Designing a small helical binder for a Spo0A homolog

How do you cover a patch of greasy side chains when it is bordered by charges that would rather stay in water? That is the problem posed by this site on the Stage 0 sporulation protein A homolog from Proteiniborus, where helices and loops set leucine, isoleucine and aromatic rings beside acidic groups and lysines.

Here is the target: MNPRVLCVDDQYGIRVLLKEILKSDYEVMTVETGEEAIENVWKFAPHVVILDMKLSKMKGTDVLKSIKEINCSIGTIILTGYQDSDLINEIKKSNPEKIIFKPFDIEQIKNSVKELVENSIENTQVS

And here is the starting binder, a miniprotein of 64 residues: QSSDDLADALRAVYEQLRREGRMSPEQRRIFRAMLREMERAPEDEPEDIFKRYLRNHPALRRLF

Co-folded model of the target and the binder:
Amino acid sequence: MNPRVLCVDDQYGIRVLLKEILKSDYEVMTVETGEEAIENVWKFAPHVVILDMKLSKMKGTDVLKSIKEINCSIGTIILTGYQDSDLINEIKKSNPEKIIFKPFDIEQIKNSVKELVENSIENTQVS
Amino acid sequence: QSSDDLADALRAVYEQLRREGRMSPEQRRIFRAMLREMERAPEDEPEDIFKRYLRNHPALRRLF
């Protein structure tokens, strides 16, 4: 069974791109809203969530907090732009496992997902 | 880095956006030009080409 990755980003091109680069190794679901993300943490049970901080209705930090409350073993990767410096300080308070700056180092994304998937599976089995 | 994976992924993105009518004519023209450059300049990294096109073309940035 392939590990599961949930991608949360309101930009359609990013959602398609992330799915295309990850789909050979993972079961990938993409959603565009924080509400959909929280709902699909329950239904899809991802090992890793890639979360864009600029979402339309919910603060990305509130989404991150909710995901961790549902299952603290989920690996979280924050995907964000460089001009979000104030947001970056707020994000760090929520202790995500990785912060990756947009847009285009696909090997960094792939390597981070691999690392966090392995940690998520290992931690679940130990607990 | 796996430069072929990005170019292949972007080709798939292009085809999906085209099929769904998600690009303006300007966006389609620019995206296609980028893909052709990646194909014809194999010595250049696709990621560097992609970043340059995004930097130079606001219409493409609206997709990503």

Nothing here is measured by experiment; the structures and the effects on binding are all computed predictions.

At the start, the binder's first helix lies along target Y12, V16, L17 and E20. Its third helix reaches toward the target loop that carries P103, F104 and D105, and its terminal F64 rests on target G13, I14 and L17. Each new design is made from the best design so far and compared with it.

We begin with A9I in the first helix, where the alanine rests against target E20. Predicted binding is about the same, so alanine stays. Isoleucine extends to target I21, but that extra nonpolar contact apparently counts for little here.

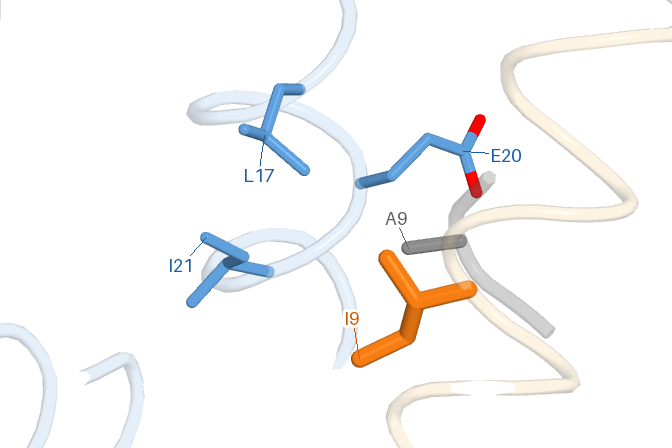
A9I near target L17, E20 and I21, with the old side chain gray, the new one orange and target residues blue. In every panel, a dashed line is a polar contact in that particular model; the text goes by what most predictions agree on, which may be fewer bonds.

S2K changes a serine in the opening loop that just grazes target E107. The prediction hardly moves, and we keep serine. Lysine only brushes target I106 and E107, probably too loosely for the opposite charges to matter.

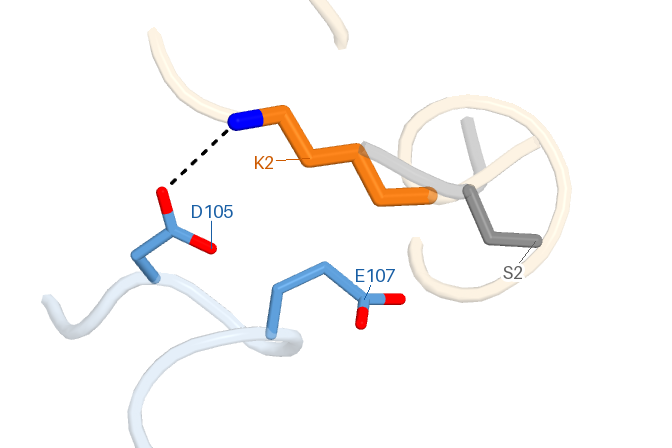
S2K beside target D105 and E107.

Now take E47L/K51L in the third helix. Binder E47 sits near the like charge of target D105, and K51 skims target F104. The pair is predicted to diminish binding and is dropped. No reliable bound arrangement emerges, so contacts cannot tell us which leucine is responsible.

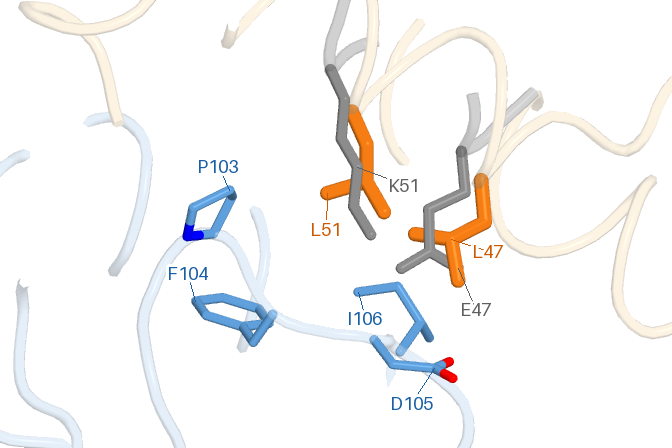
E47L/K51L with target P103, F104, D105 and I106.

L17F enlarges a first-helix leucine that leans on target Y12. Predicted binding diminishes, and leucine stays. The binder's placement becomes uncertain; perhaps the rigid ring does not fit beside the tyrosine.

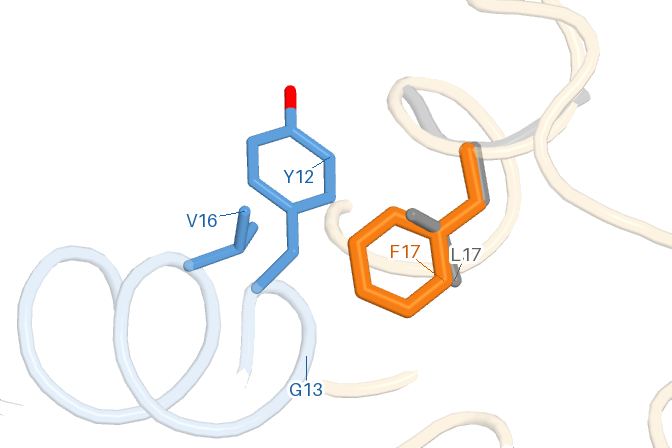
L17F, laid onto the earlier pose, near target Y12, G13 and V16.

Q1E/A12I/L17P alters the binder's first residue, which has no lasting partner, and two first-helix residues: A12 against target E20, and L17 against target Y12. This design is predicted to diminish binding and is set aside. It has no dependable docking geometry. Proline tends to break helices, which makes it a suspect, but the changes are not separated.

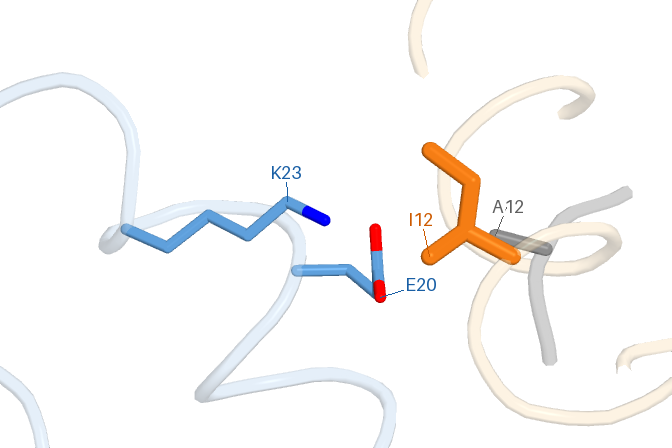
A12I, laid onto the earlier pose, near target E20 and K23.

Next comes D5E/L63D. Binder D5, in the opening loop, forms a salt bridge with target K110, while L63, in the fourth helix, hydrogen-bonds to target G13, backbone to backbone. Predicted binding holds level, and neither change is kept. Glutamate preserves the bridge and touches target I106, but approaches the negative E107. Aspartate adds a backbone bond to target I14. The gains and costs may cancel.

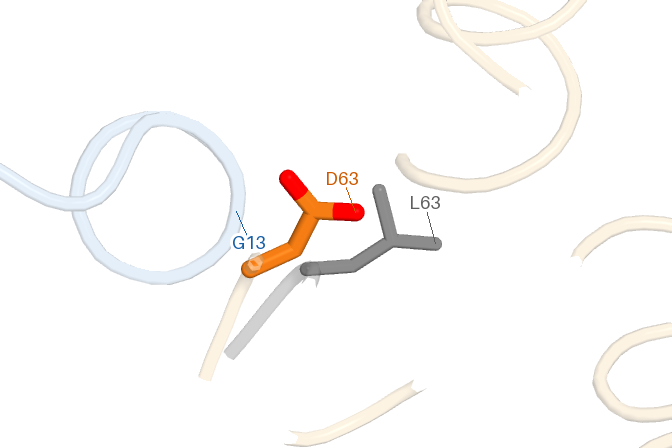
L63D next to target G13.

E20R/E47I replaces two binder glutamates. E20, in the first helix, lies against target Y12 and hydrogen-bonds to it; E47 neighbors target D105. Together the changes diminish predicted binding, and we discard them. The complex cannot be modelled with confidence. Losing the bond to tyrosine could contribute, as could a greasy group next to aspartate.

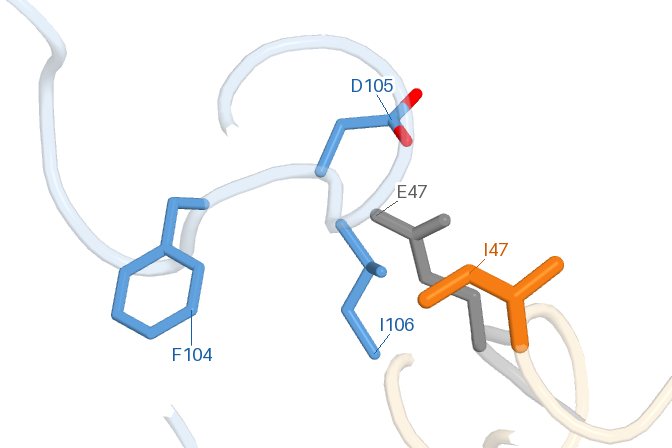
E47I with target F104, D105 and I106.

What about E47N, at that same glutamate near target D105? It is predicted to boost binding, and this becomes the best design so far. Asparagine settles against D105 and hydrogen-bonds to the backbone of target I106, while binder S2 now touches target E107. The likely explanation is that a short, neutral amide removes the repulsion and supplies a polar partner as well.

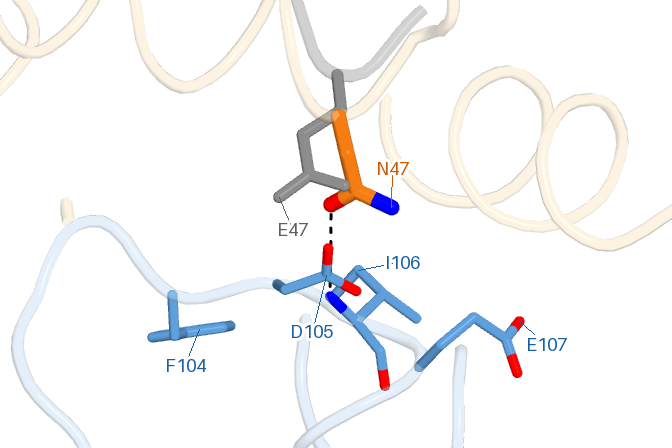
E47N among target F104, D105, I106 and E107.

On that background we make L63I, where the leucine's backbone now bonds to target G13 and I14. The result is a predicted boost in binding, and isoleucine is carried forward. It retains only the bond to G13, so the contacts do not explain the improvement.

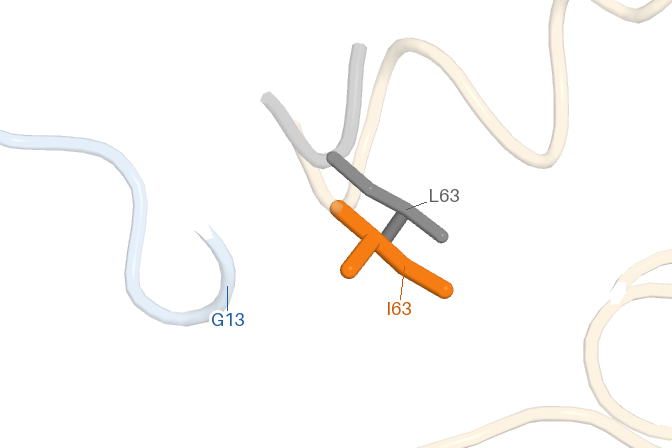
L63I beside target G13.

A9I/A12R/L54V spans the first and third helices. Binder A9 at this point lightly brushes target L17, E20 and I21, A12 meets target E20, and L54 meets target P103. The combination is predicted to boost binding, and all three changes stay. I9 presses on target E20 and I21, V54 keeps the proline contact, and R12 forms a salt bridge with target E20, despite the positive K23 nearby. Elsewhere, the bridge from binder D5 to target K110 is among the contacts lost. The new charge pair plausibly helps, but we cannot credit any single change.

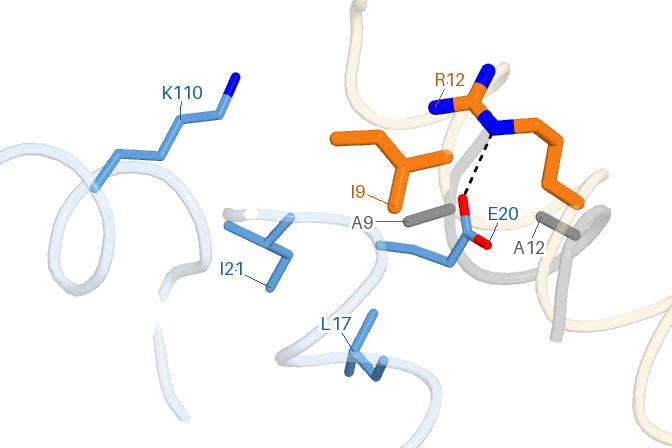
A9I/A12R with target L17, E20, I21 and K110.

Q16V replaces a first-helix glutamine lying against target V16. Binding is predicted to be essentially unchanged, so glutamine remains. Valine touches the same partner, suggesting that either side chain can cover it. A new backbone hydrogen bond between binder R61 and target Q11 brings no evident benefit.

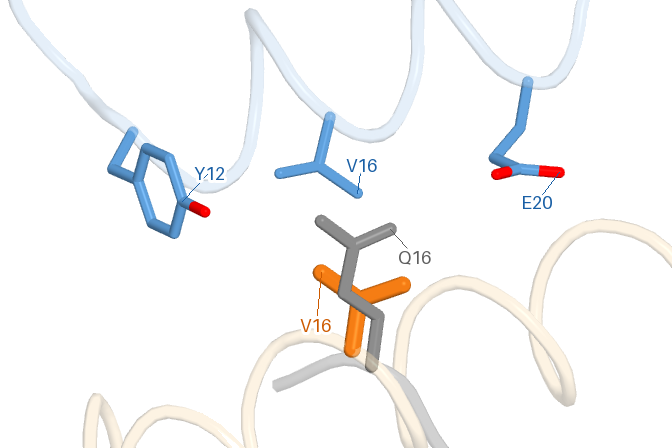
Q16V near target Y12, V16 and E20.

Consider L6A/K51I. Binder L6, in the first helix, contacts target I106, and K51 now rests on target P103 and F104. This pair boosts predicted binding and gives us a new best design so far. Alanine still reaches I106, and binder L10 and N47 now pack there too. I51 spreads across target P103, F104 and D105. A smaller residue at 6 may let its neighbors close in, and isoleucine may suit the loop's nonpolar surface, though their shares are unknown.

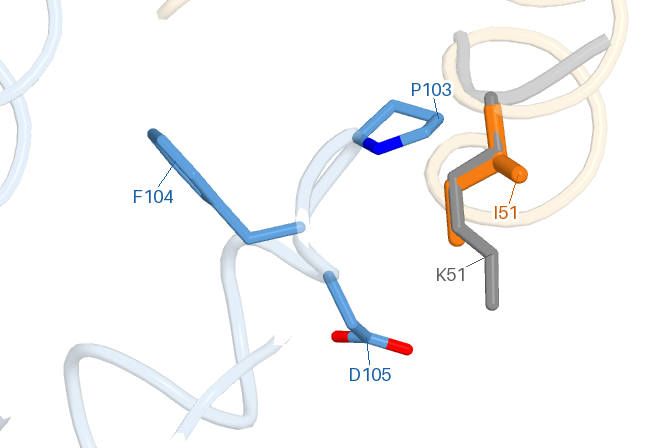
K51I against target P103, F104 and D105.

Q16V returns in this new setting, with the glutamine still on target V16. Once more predicted binding is level, and the change is not kept. Valine holds that contact, while binder R12 adds a hydrogen bond to the backbone of target E20 but nears the like charge of K23, possibly an even trade.

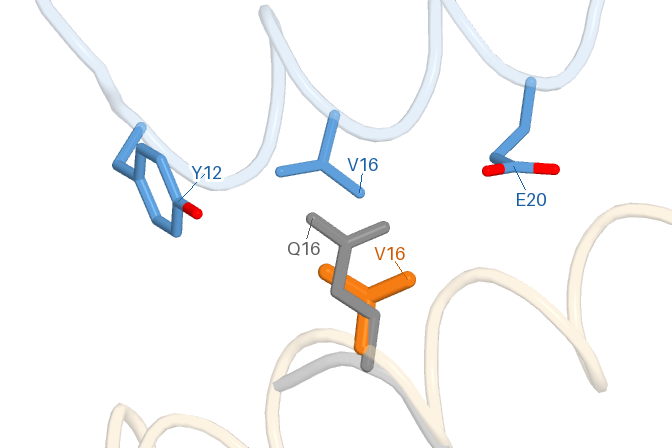
Q16V with target Y12, V16 and E20.

N47Y puts a ring in place of the asparagine, which touches target D105 and I106 and hydrogen-bonds to D105 and the I106 backbone. It is predicted to diminish binding sharply, so asparagine stays. Tyrosine touches D105 without those bonds. Binder F50 also loses target L17, and I51 loses target F104 and D105, as though the bulk were levering the third helix away.

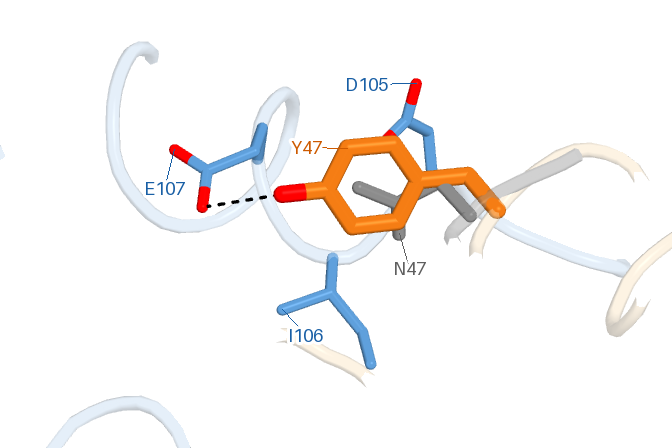
N47Y near target D105, I106 and E107.

N47F replaces the same hydrogen-bonded asparagine with a ring that has no hydroxyl. Here too predicted binding is greatly diminished, and the change is dropped. Phenylalanine lies on target F104 and D105, but the asparagine's bonds are gone, binder A6 and L10 leave target I106, and F50 leaves target L17. Both rings seem too large for a spot suited to a compact polar group.

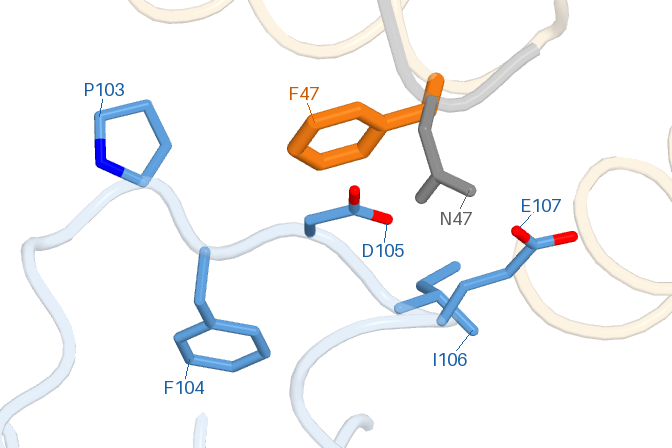
N47F alongside target P103 through E107.

F50M/F64H changes two binder phenylalanines: F50 in the third helix, on target L17, and the terminal F64, on target G13, I14 and L17. The design is predicted to diminish binding severely, and both phenylalanines stay. No trustworthy placement is found. Flexible methionine and more polar histidine may cover this greasy patch poorly, although either could account for the loss.

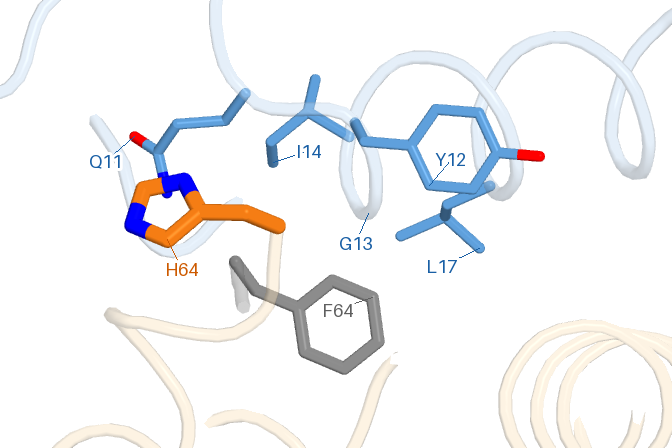
F64H, laid onto the earlier pose, near target Q11, Y12, G13, I14 and L17.

V13M/V54L lengthens two binder valines, V13 in the first helix, against target V16, L17 and E20, and V54, against target P103. Predicted binding diminishes steeply, so we keep the valines. Methionine touches target G13, V16 and L17, and binder F64 loses G13. Leucine finds no stable partner, and binder R55 loses target P103. Since earlier designs accommodate L54, crowding by methionine is a reasonable guess, but it is not tested alone.

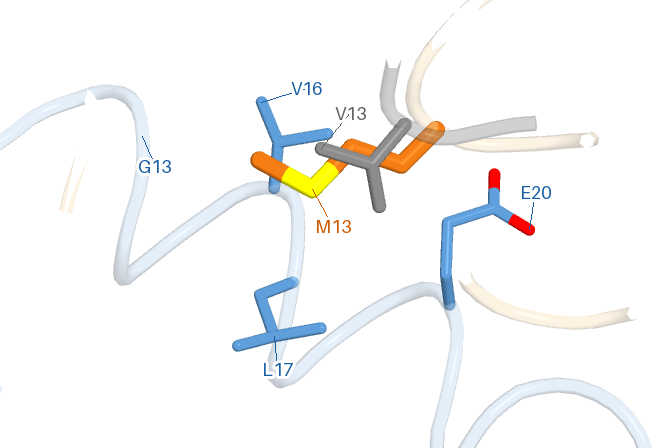
V13M among target G13, V16, L17 and E20.

R28K swaps a second-helix arginine that makes no sustained contact with the target. Predicted binding stays about where it was, and arginine is retained. Lysine keeps the charge and likewise has no partner, which probably explains the indifference.

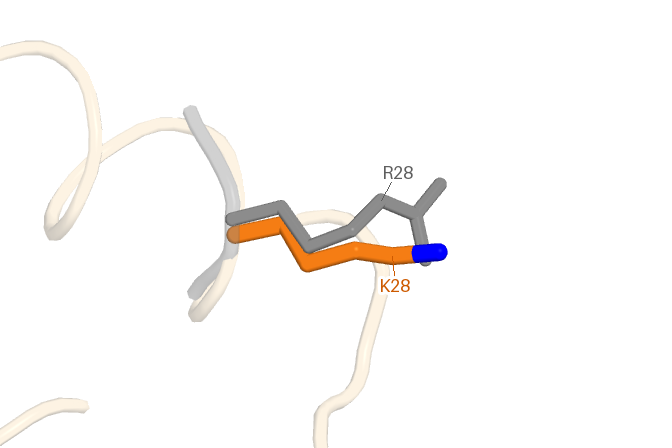
R28K, with no target residue close enough to be drawn.

The best design overall carries L6A/A9I/A12R/N47 in place of E47, along with K51I/L54V/L63I, and is predicted to bind far better than the start, with a confidently modelled interface. Its sequence is: QSSDDAADILRRVYEQLRREGRMSPEQRRIFRAMLREMERAPEDEPNDIFIRYVRNHPALRRIF

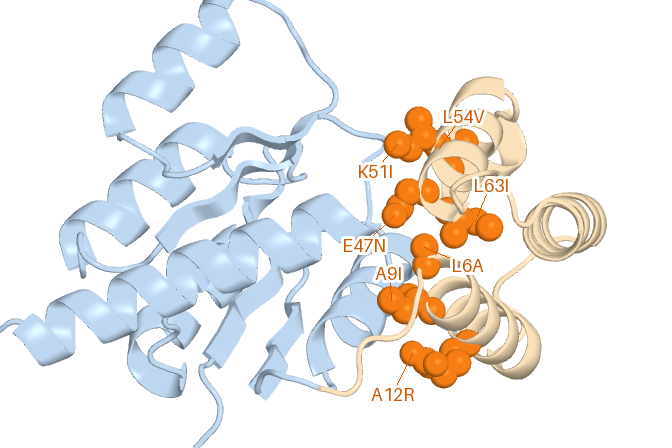
The final complex, with the target pale blue, the binder pale orange and side chains that differ from the start as orange spheres.

So what does this target want? The predictions favor nonpolar cover for its exposed helix: a compact valine at binder 13 on target V16 and L17, phenylalanines at 50 and 64 around target L17, and leucine at 17 on target Y12, where binder E20 adds a hydrogen bond. The clearest preference is at binder 47, for a small, neutral amide that can bond to target D105 and the I106 backbone.

As groups of changes, the predictions also favor binder I9, R12 and V54, with the arginine paired to target E20, and binder A6 and I51, against target I106 and the P103 loop. Isoleucine is favored at 63 for reasons that remain unclear, while the changes tried at binder 2, 16 and 28 matter little. What the predictions advise against is a negative charge or an aromatic ring at binder 47, phenylalanine at 17, lengthening 13 and 54 together, and giving up both phenylalanines at 50 and 64.